# An antibody interface on an AlpA family regulator

The target was an AlpA family transcriptional regulator from Burkholderiaceae. Its site combined a loop rich in tyrosine, neighboring helical surfaces and a basic C-terminal tail. All structures and binding outcomes here were computed, not measured, and reflect a computational prediction of each mutant's interface.

Target sequence: MPVSADNAKATVGKIARLPRVEELTGLKHSSIHNRMNKRSKYYDPTFPQSFSLGADGGAVGWDEEKVMAWVAARGATRPK

Starting antibody Fv: VH: EVTLKESGPALVKPTQTLTLTCTFSGFSLSAPFVGVGWIRQPPGKALEWLANIYSNDVELYNPSLKNRLTISKDTSKNQVVLTMTNMDPVDTATYYCARWKNFRFDVWGQGTMVTVSS VL: DIQMTQSPSSLSASVGDRVTITCLASEDIDDELAWYQQKPGKAPKLLIYAARNLESGVPSRFSGSGSGTDYTLTISSLQPEDFATYYCQQYVAIPITFGGGTKVEIK

Modelled complex:
């Protein structure tokens, strides 16, 4: 069953899966989860939210450009 | 130049609702990674964070005050509004709004003193 | 809540002295710490973010150091305009919390 990618990803270029997001951010899966989770005290409102890649909602992805933009913004707050 | 200015009543009676407006210029709440926060400081005491609102419409509240606080924005007017219910004399403080950008409060308003007394 | 404990609560120093202020977090905050200066009757001013990065326009005599739970603000050569109260602030967890402040008085 085709994902309605045109509707959900009209503004999304590359899609990053969890291993790529871990590579780009330097964060482990649990840290990524906590930054996305509104119930976590570590919730980060600016961290990119994942979206479903399939109709069943099992597979998730991130907009890689938004992940890289978040990384750049974090880098602006840390020494290079 | 980025500026923020707080406005609202200087005197509020106990149990009343306080409404404060932050009017800002030199930036837009539509830009990514930008927000506005409210922080208060009782006379002679430390700073206490109250709430943030972000360009992506997310609202964050200090959990100890969550049931009393509402933060909202009007991006077209460059305004952020804080409402705090059931005011008490212990809420007497200077109230600041400040820009949250790149994970820090980089520009602050001058503050407005709010006294809560009968 | 992450408690931020500053020490000392106050200090007196002479112009030209090296001043050190410490901030202890109740849990690891991974360098997500800012320092603010507040002069009497004025709003706080951001000095340092991410534990050690100077905000634009802040004199180089200010520096930040530390990691984990232990952080330090240093003024390498105290100037008359540096008398103020200094606050640390963590931004790793909700609620955002500030230290109790350190008042620096010039002898």
């Amino acid at each position: 069953m085709p994902v309605s990618a045109d509707n959900a990803k009209a503004t999304v270029g590359k899609i990053a899966r969890l291993p790529r997001v871990e590579e780009l951010t330097g964060l482990k899966h649990s840290s990524i989860h906590n930054r996305m989770n509104k119930r976590s005290k570590y919730y980060d409102p600016t961290f990119p939210q994942s979206f479903s890649l399939g109709a069943d909602g099992g597979a998730v992805g991130w907009d890689e450009e938004k992940v890289m933009a978040w990384v750049a913004a974090r880098g602006a707050t840390r020494p290079k | 130049e980025v500026t923020l200015k707080e406005s609202g009543p200087a005197l509020v009676k106990p149990t009343q609702t306080l409404t404060l407006t932050c009017t800002f210029s030199g930036f837009s709440l539509s830009a990514p990674f930008v927000g506005v926060g409210w922080i208060r400081q009782p006379p002679g005491k430390a700073l206490e964070w109250l709430a943030n609102i972000y360009s992506n419409d997310v609202e964050l509240y200090n959990p100890s005050l969550k049931n009393r606080l509402t933060i909202s924005k009007d991006t077209s007017k460059n305004q952020v509004v804080l409402t705090m219910t059931n005011m008490d004399p212990v809420d007497t403080a200077t109230y600041y709004c400040a820009r949250w950008k790149n994970f820090r409060f980089d520009v602050w308003g001058q503050g407005t003193m709010v006294t809560v007394s009968s | 809540d992450i408690q931020m404990t500053q020490s000392p609560s106050s200090l007196s120093a002479s112009v030209g002295d090296r001043v050190t202020i410490t901030c202890l977090a109740s849990e690891d905050i991974d360098d997500e710490l800012a320092w603010y200066q507040q002069k009497p009757g004025k709003a706080p001013k951001l000095l340092i973010y991410a534990a050690r990065n100077l905000e634009s326009g802040v004199p180089s005599r200010f520096s930040g150091s530390g990691s984990g739970t232990d952080y330090t603000l240093t003024i390498s050569s105290l100037q008359p305009e540096d008398f103020a109260t200094y606050y640390c602030q963590q931004y790793v967890a909700i609620p955002i919390t500030f230290g109790g402040g350190t008042k620096v008085e010039i002898k």

Residues are numbered sequentially along each chain, not by an antibody scheme. At the start, the heavy chain lay against target Tyr43, Pro45 and Thr46 in the loop and the helix bearing Trp70, Ala73 and Arg74. The light chain met target Arg35, Lys41, Tyr42, Arg74 and the tail.

## The helix face and the Lys41–Tyr42 edge

The first mutant combined heavy-chain Phe103 to Glu with light-chain Val92 to Tyr, and the calculation disfavored it. Phe103 had rested on target Ala73, Arg74 and Thr77, and Val92 on target Tyr42. The mutant could not be placed reliably, so its contacts were unknown, and neither swap could be blamed alone.

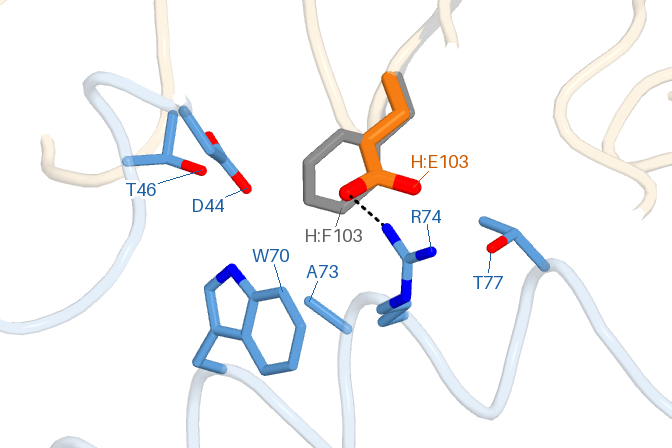
Heavy-chain Phe103 (gray) to Glu (orange), with target residues including Trp70, Ala73 and Arg74 in blue. Each close-up shows one of several predicted models, with close polar atoms joined by dashes; only those that persist from model to model count as bonds in the text.

Light-chain Val92 to Leu gave a predicted gain and became the working design. Like valine, leucine leaned on target Tyr42, and its longer reach may have suited the ring. The other changes offered no explanation: light-chain Asp30 lost a backbone hydrogen bond to target Arg78, and light-chain Arg52 came near that same positive charge.

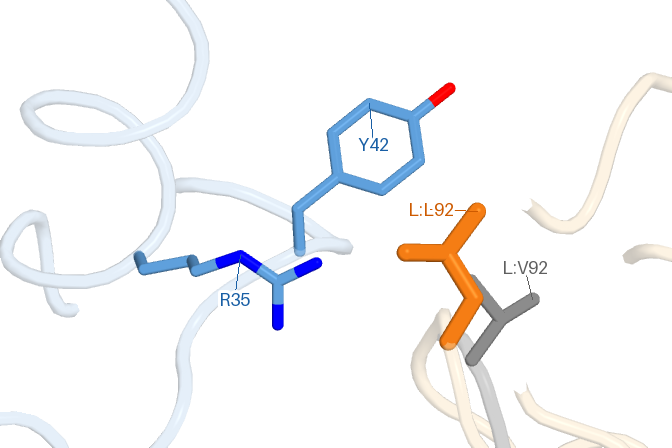
Light-chain Val92 to Leu beside target Arg35 and Tyr42.

Pairing light-chain Glu27 to Leu with light-chain Ile94 to Val brought a large predicted loss. Glu27 had formed a salt bridge with target Lys41 and a hydrogen bond to Tyr42, while Ile94 had bonded to that lysine backbone to backbone. No dependable complex emerged. A leucine side chain could not supply glutamate's polar contacts, but either swap might have contributed.

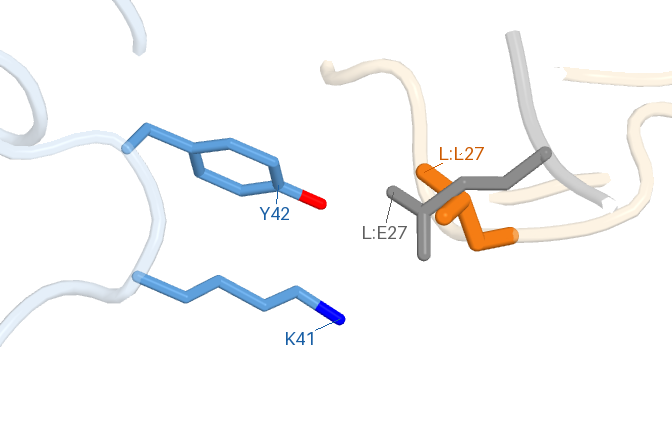
Light-chain Glu27 to Leu beside target Lys41 and Tyr42.

## Along the loop and the adjoining helix

Heavy-chain Leu60 to Thr was disfavored by the calculation. Leucine had covered target Tyr43 and Pro45, and with threonine the model found no convincing arrangement. A shorter, more polar side chain probably matched those rings less well.

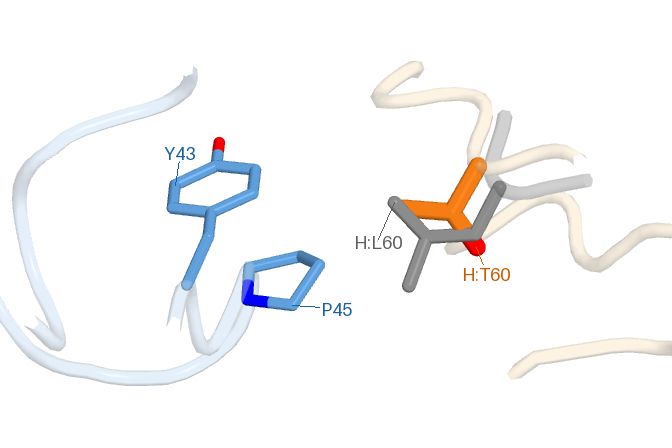
Heavy-chain Leu60 to Thr near target Tyr43 and Pro45.

Changing heavy-chain Phe103 to Asp produced a large predicted loss. In the working design the ring lay against target Trp70, Ala73 and Arg74, whereas the mutant's placement was uncertain. An acid might seem a natural partner for the arginine, but both acidic swaps here were consistent with a need for nonpolar bulk.

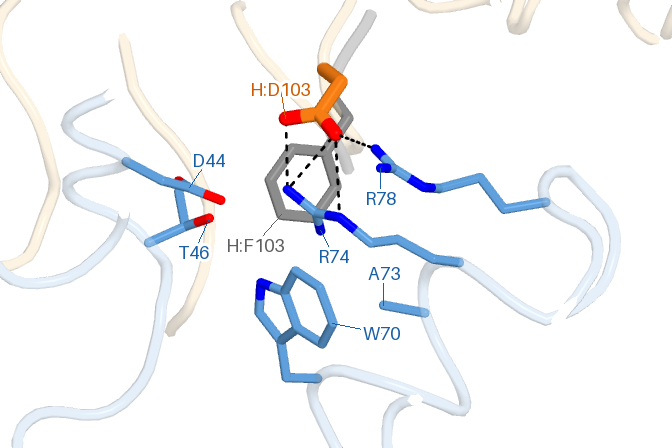
Heavy-chain Phe103 to Asp among target residues including Trp70, Ala73 and Arg74.

The calculation strongly disfavored light-chain Glu27 to Phe. The swap removed the carboxylate that had engaged target Lys41 and Tyr42, and left no trustworthy geometry. An aromatic ring apparently could not make up for the charge and hydrogen bonding, even next to a tyrosine.

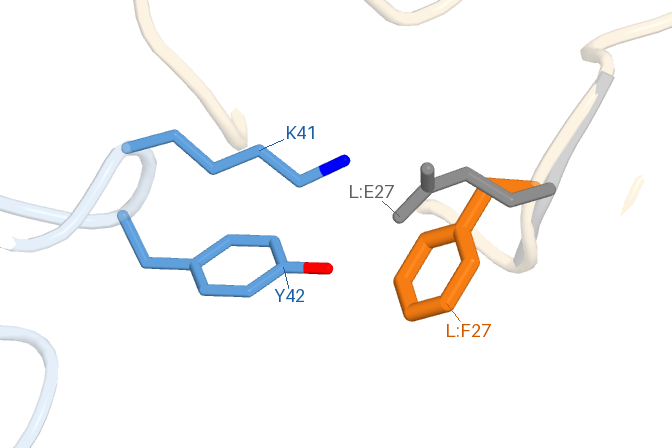
Light-chain Glu27 to Phe, overlaid on the earlier pose with target Lys41 and Tyr42.

Heavy-chain Tyr54 to Leu also gave a large predicted loss. Tyrosine had sat against target Pro45 and Thr46, and the leucine mutant could not be positioned with confidence. Aromatic faces often stack well on proline, which may be why hydrophobicity alone was insufficient.

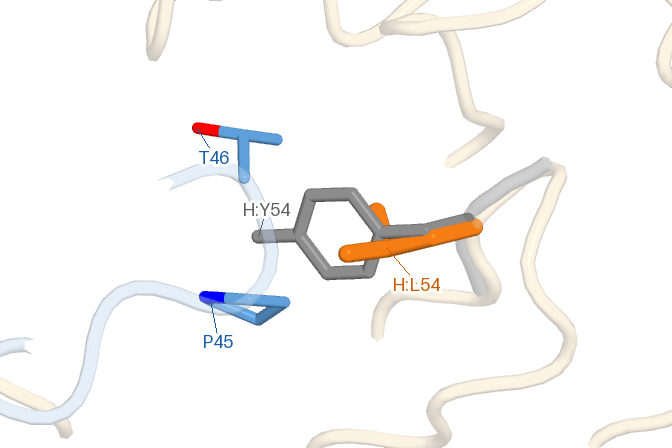
Heavy-chain Tyr54 to Leu, overlaid on the earlier pose with target Pro45 and Thr46.

Heavy-chain Val58 to Ile left the prediction essentially unchanged and was not kept. Valine had touched target Tyr43 and Pro45, while isoleucine touched only the proline. Light-chain Arg52 also no longer sat close to target Arg78. The position seemed to tolerate an extra carbon without profiting from it.

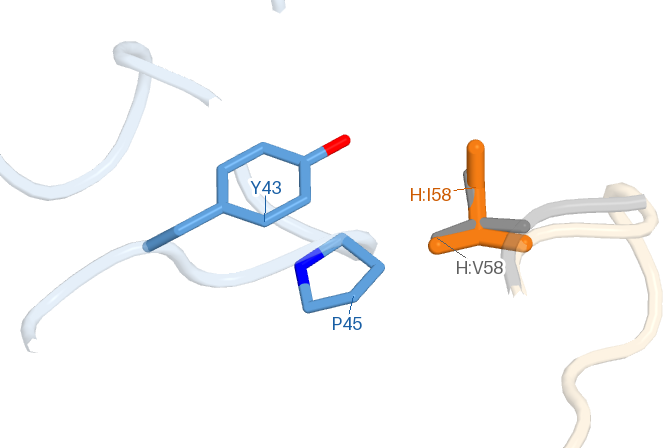
Heavy-chain Val58 to Ile beside target Tyr43 and Pro45.

Heavy-chain Asn102 to Val was neutral in the calculation, so asparagine stayed. Valine extended the contact from target Ala73 to Trp70 and Arg74, and light-chain Glu32 and Tyr49 picked up target Arg78 and Gly75, respectively. However, heavy-chain Phe103 left target Trp70 and Ala73, and light-chain Asp30 lost its salt bridge to target Arg74. The exchanges appeared to cancel.

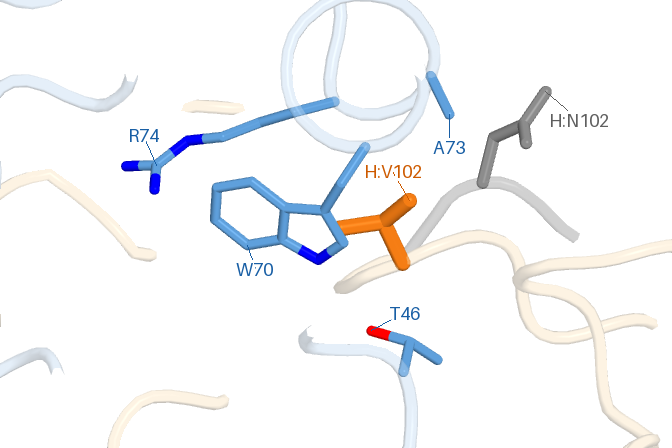
Heavy-chain Asn102 to Val near target Thr46, Trp70, Ala73 and Arg74.

## Around Tyr42, Pro45 and the tail

Heavy-chain Val34 to Thr together with light-chain Leu92 to Ile was favored by the calculation, and both entered the working design. Neither residue at heavy-chain position 34 touched the target consistently, and isoleucine kept leucine's contact with target Tyr42. The contacts did not explain the gain or show which swap supplied it.

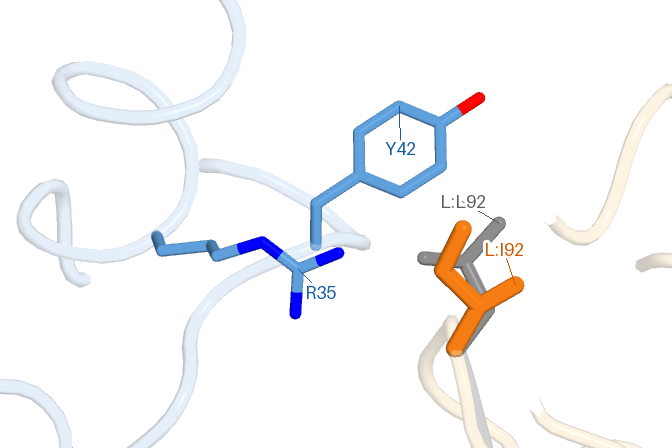
Light-chain Leu92 to Ile beside target Arg35 and Tyr42.

With heavy-chain Asn56 to Asp came a large predicted loss. Asparagine had hydrogen-bonded to the backbone of target Pro45, and the mutant yielded no reliable complex. Proline's backbone offers only a carbonyl acceptor, so exchanging an amide donor for a carboxylate probably removed the bond despite the similar shape.

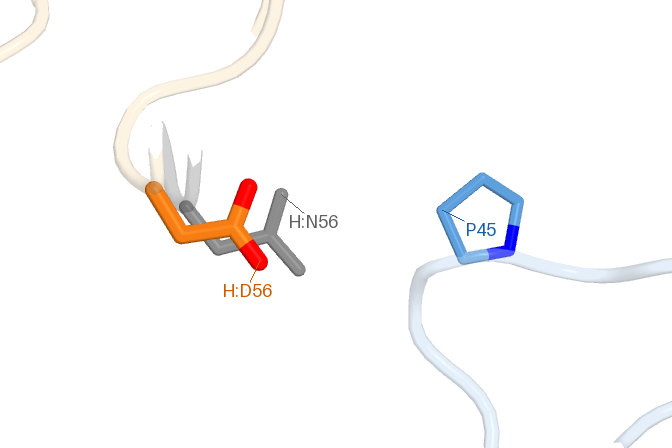
Heavy-chain Asn56 to Asp, overlaid on the earlier pose with target Pro45.

Light-chain Ala50 to Asp registered a predicted loss. Alanine had only grazed target Arg74 and Gly75, whereas aspartate lay against target Arg78 and formed a salt bridge with it. Meanwhile light-chain Asp30 lost its bridge to target Arg74, and light-chain Asn53 its hydrogen bond to the target Gly75 backbone. The new charge pair may have cost more than it returned.

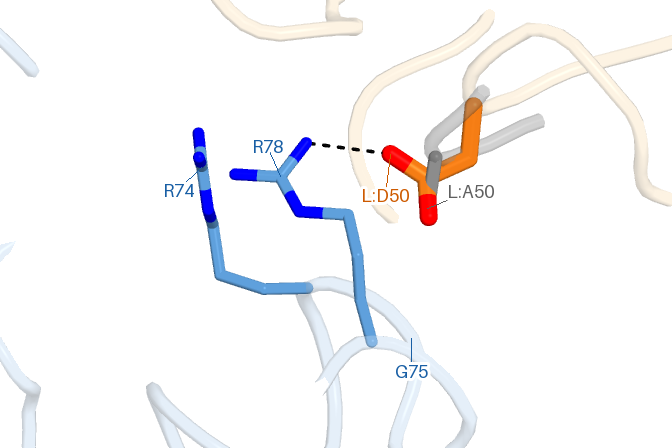
Light-chain Ala50 to Asp near target Arg74, Gly75 and Arg78.

## Light-chain CDR1 and CDR3

On its own, light-chain Ile94 to Val was strongly disfavored by the calculation. The backbone hydrogen bond with target Lys41 survived, and heavy-chain Val58 even gained contact with target Tyr43, so the contacts did not account for the loss. The result suggested that this swap could also have hurt the earlier double mutant.

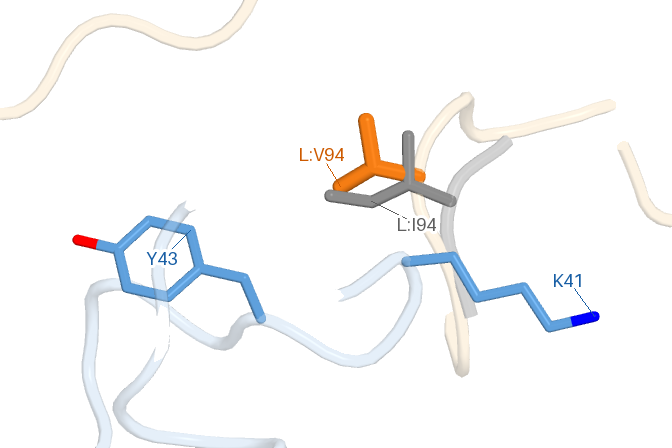
Light-chain Ile94 to Val beside target Lys41 and Tyr43.

Light-chain Glu27 to Phe, repeated in the updated working design, again gave a large predicted loss. Glutamate had still been holding target Lys41 and Tyr42, and without it the placement was again doubtful. The intervening swaps had evidently not eased that dependence.

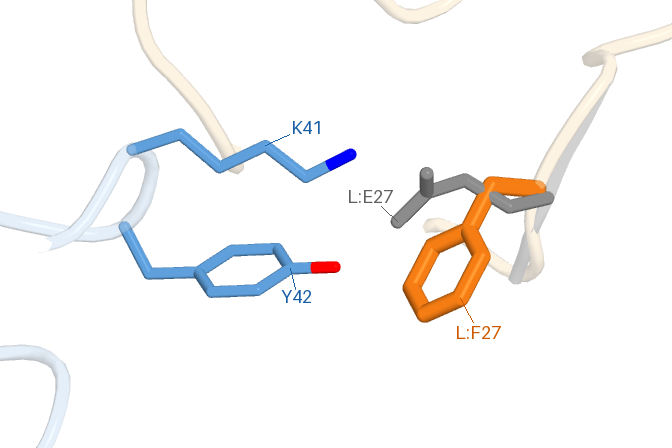
Light-chain Glu27 to Phe, superimposed on the earlier pose beside target Lys41 and Tyr42.

A mutant carrying light-chain Glu27 to Tyr and Glu32 to Gln was heavily disfavored by the calculation. Besides the acid facing target Lys41, it gave up the one bridging target Arg35 and Arg74, and no credible arrangement was found. Poorer charge complementarity was a likely cause, although the share due to light-chain position 32 was not isolated.

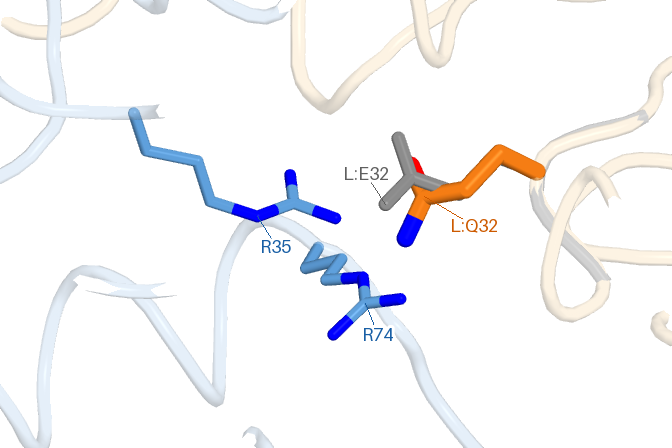
Light-chain Glu32 to Gln, overlaid on the earlier pose with target Arg35 and Arg74.

Light-chain Ile96 to Phe yielded a predicted gain and was carried forward. Neither side chain made lasting contact with the target, but heavy-chain Phe103 now reached target Asp44. The larger ring may have acted indirectly, by adjusting the packing between the antibody's loops.

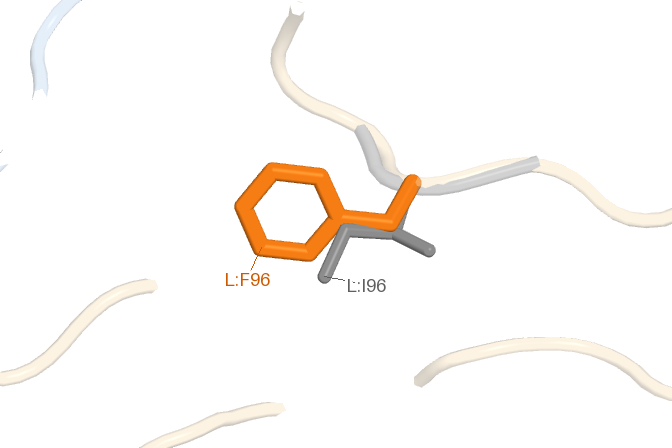
Light-chain Ile96 to Phe, with no target residue near enough to draw.

## Heavy-chain CDR2 and CDR1

Combining heavy-chain Tyr54 to Asn with heavy-chain Leu60 to Gly led to a large predicted loss. Both original residues had touched target Pro45, and the leucine also target Tyr43. The mutant had no well-supported placement. Stripping nonpolar surface from this patch was a plausible cause, in line with the single swaps at these positions.

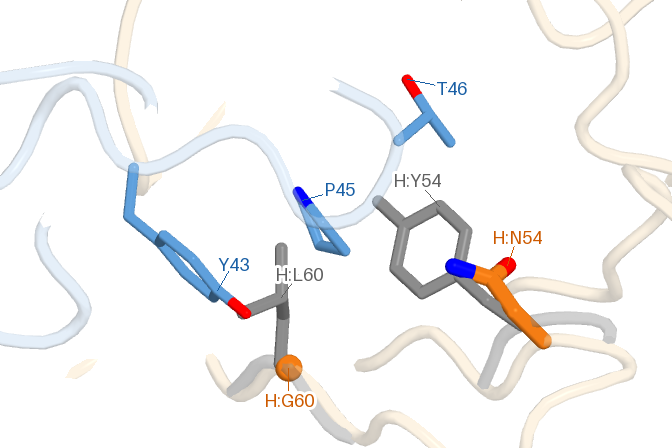
Heavy-chain Tyr54 to Asn and Leu60 to Gly, overlaid on the earlier pose with target Tyr43, Pro45 and Thr46.

Heavy-chain Phe33 to Ile was disfavored by the calculation. Phenylalanine had spanned target Thr46 in the loop and Ala69, Trp70 and Ala73 in the helix. Isoleucine kept only Thr46, which heavy-chain Trp100 no longer touched. The smaller side chain seemed unable to reach across both surfaces.

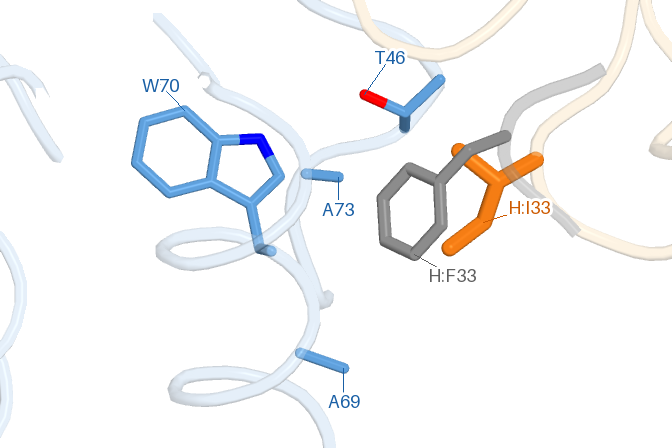
Heavy-chain Phe33 to Ile among target Thr46, Ala69, Trp70 and Ala73.

## The interface as a whole

The best design differed from the start by heavy-chain Val34 to Thr, light-chain Val92 to Ile and light-chain Ile96 to Phe. Together they gave a large predicted gain, with an interface modelled at moderate confidence.

Final design: VH: EVTLKESGPALVKPTQTLTLTCTFSGFSLSAPFTGVGWIRQPPGKALEWLANIYSNDVELYNPSLKNRLTISKDTSKNQVVLTMTNMDPVDTATYYCARWKNFRFDVWGQGTMVTVSS VL: DIQMTQSPSSLSASVGDRVTITCLASEDIDDELAWYQQKPGKAPKLLIYAARNLESGVPSRFSGSGSGTDYTLTISSLQPEDFATYYCQQYIAIPFTFGGGTKVEIK

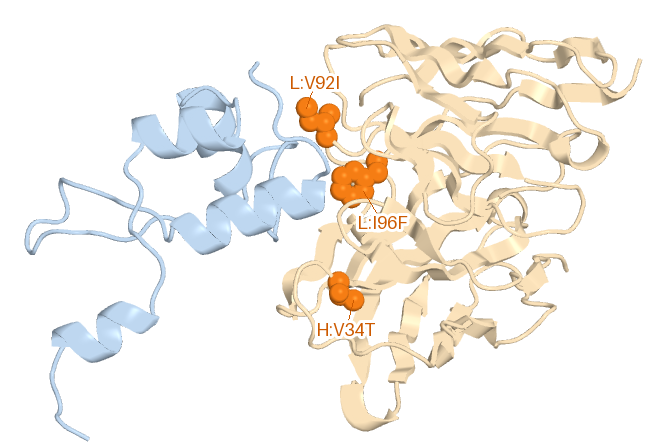
The final complex, with the target pale blue, the antibody pale orange and side chains that differ from the start as orange spheres.

On the heavy chain, the predictions favored aromatic rings at positions 33 and 103 against the target helix around Trp70 and Ala73. Around target Pro45 they favored an aromatic at heavy-chain 54, leucine's nonpolar bulk at 60 and a hydrogen-bond donor at 56. Heavy-chain positions 58 and 102 each tolerated the one swap tried.

On the light chain, they favored glutamate at 27 for target Lys41 and Tyr42, leucine or isoleucine at 92 against that tyrosine, isoleucine over valine at 94, and phenylalanine at 96, away from direct contact. The best design also retained light-chain Asp30 opposite target Arg74 and Lys80, and light-chain Glu32 opposite target Arg35 and Arg74, though neither was tested alone.

The calculation argued against shrinking the nonpolar contacts, replacing light-chain Glu27 with a hydrophobic residue, or adding acids at heavy-chain 56 and 103 or light-chain 50, however basic the target's surface looked.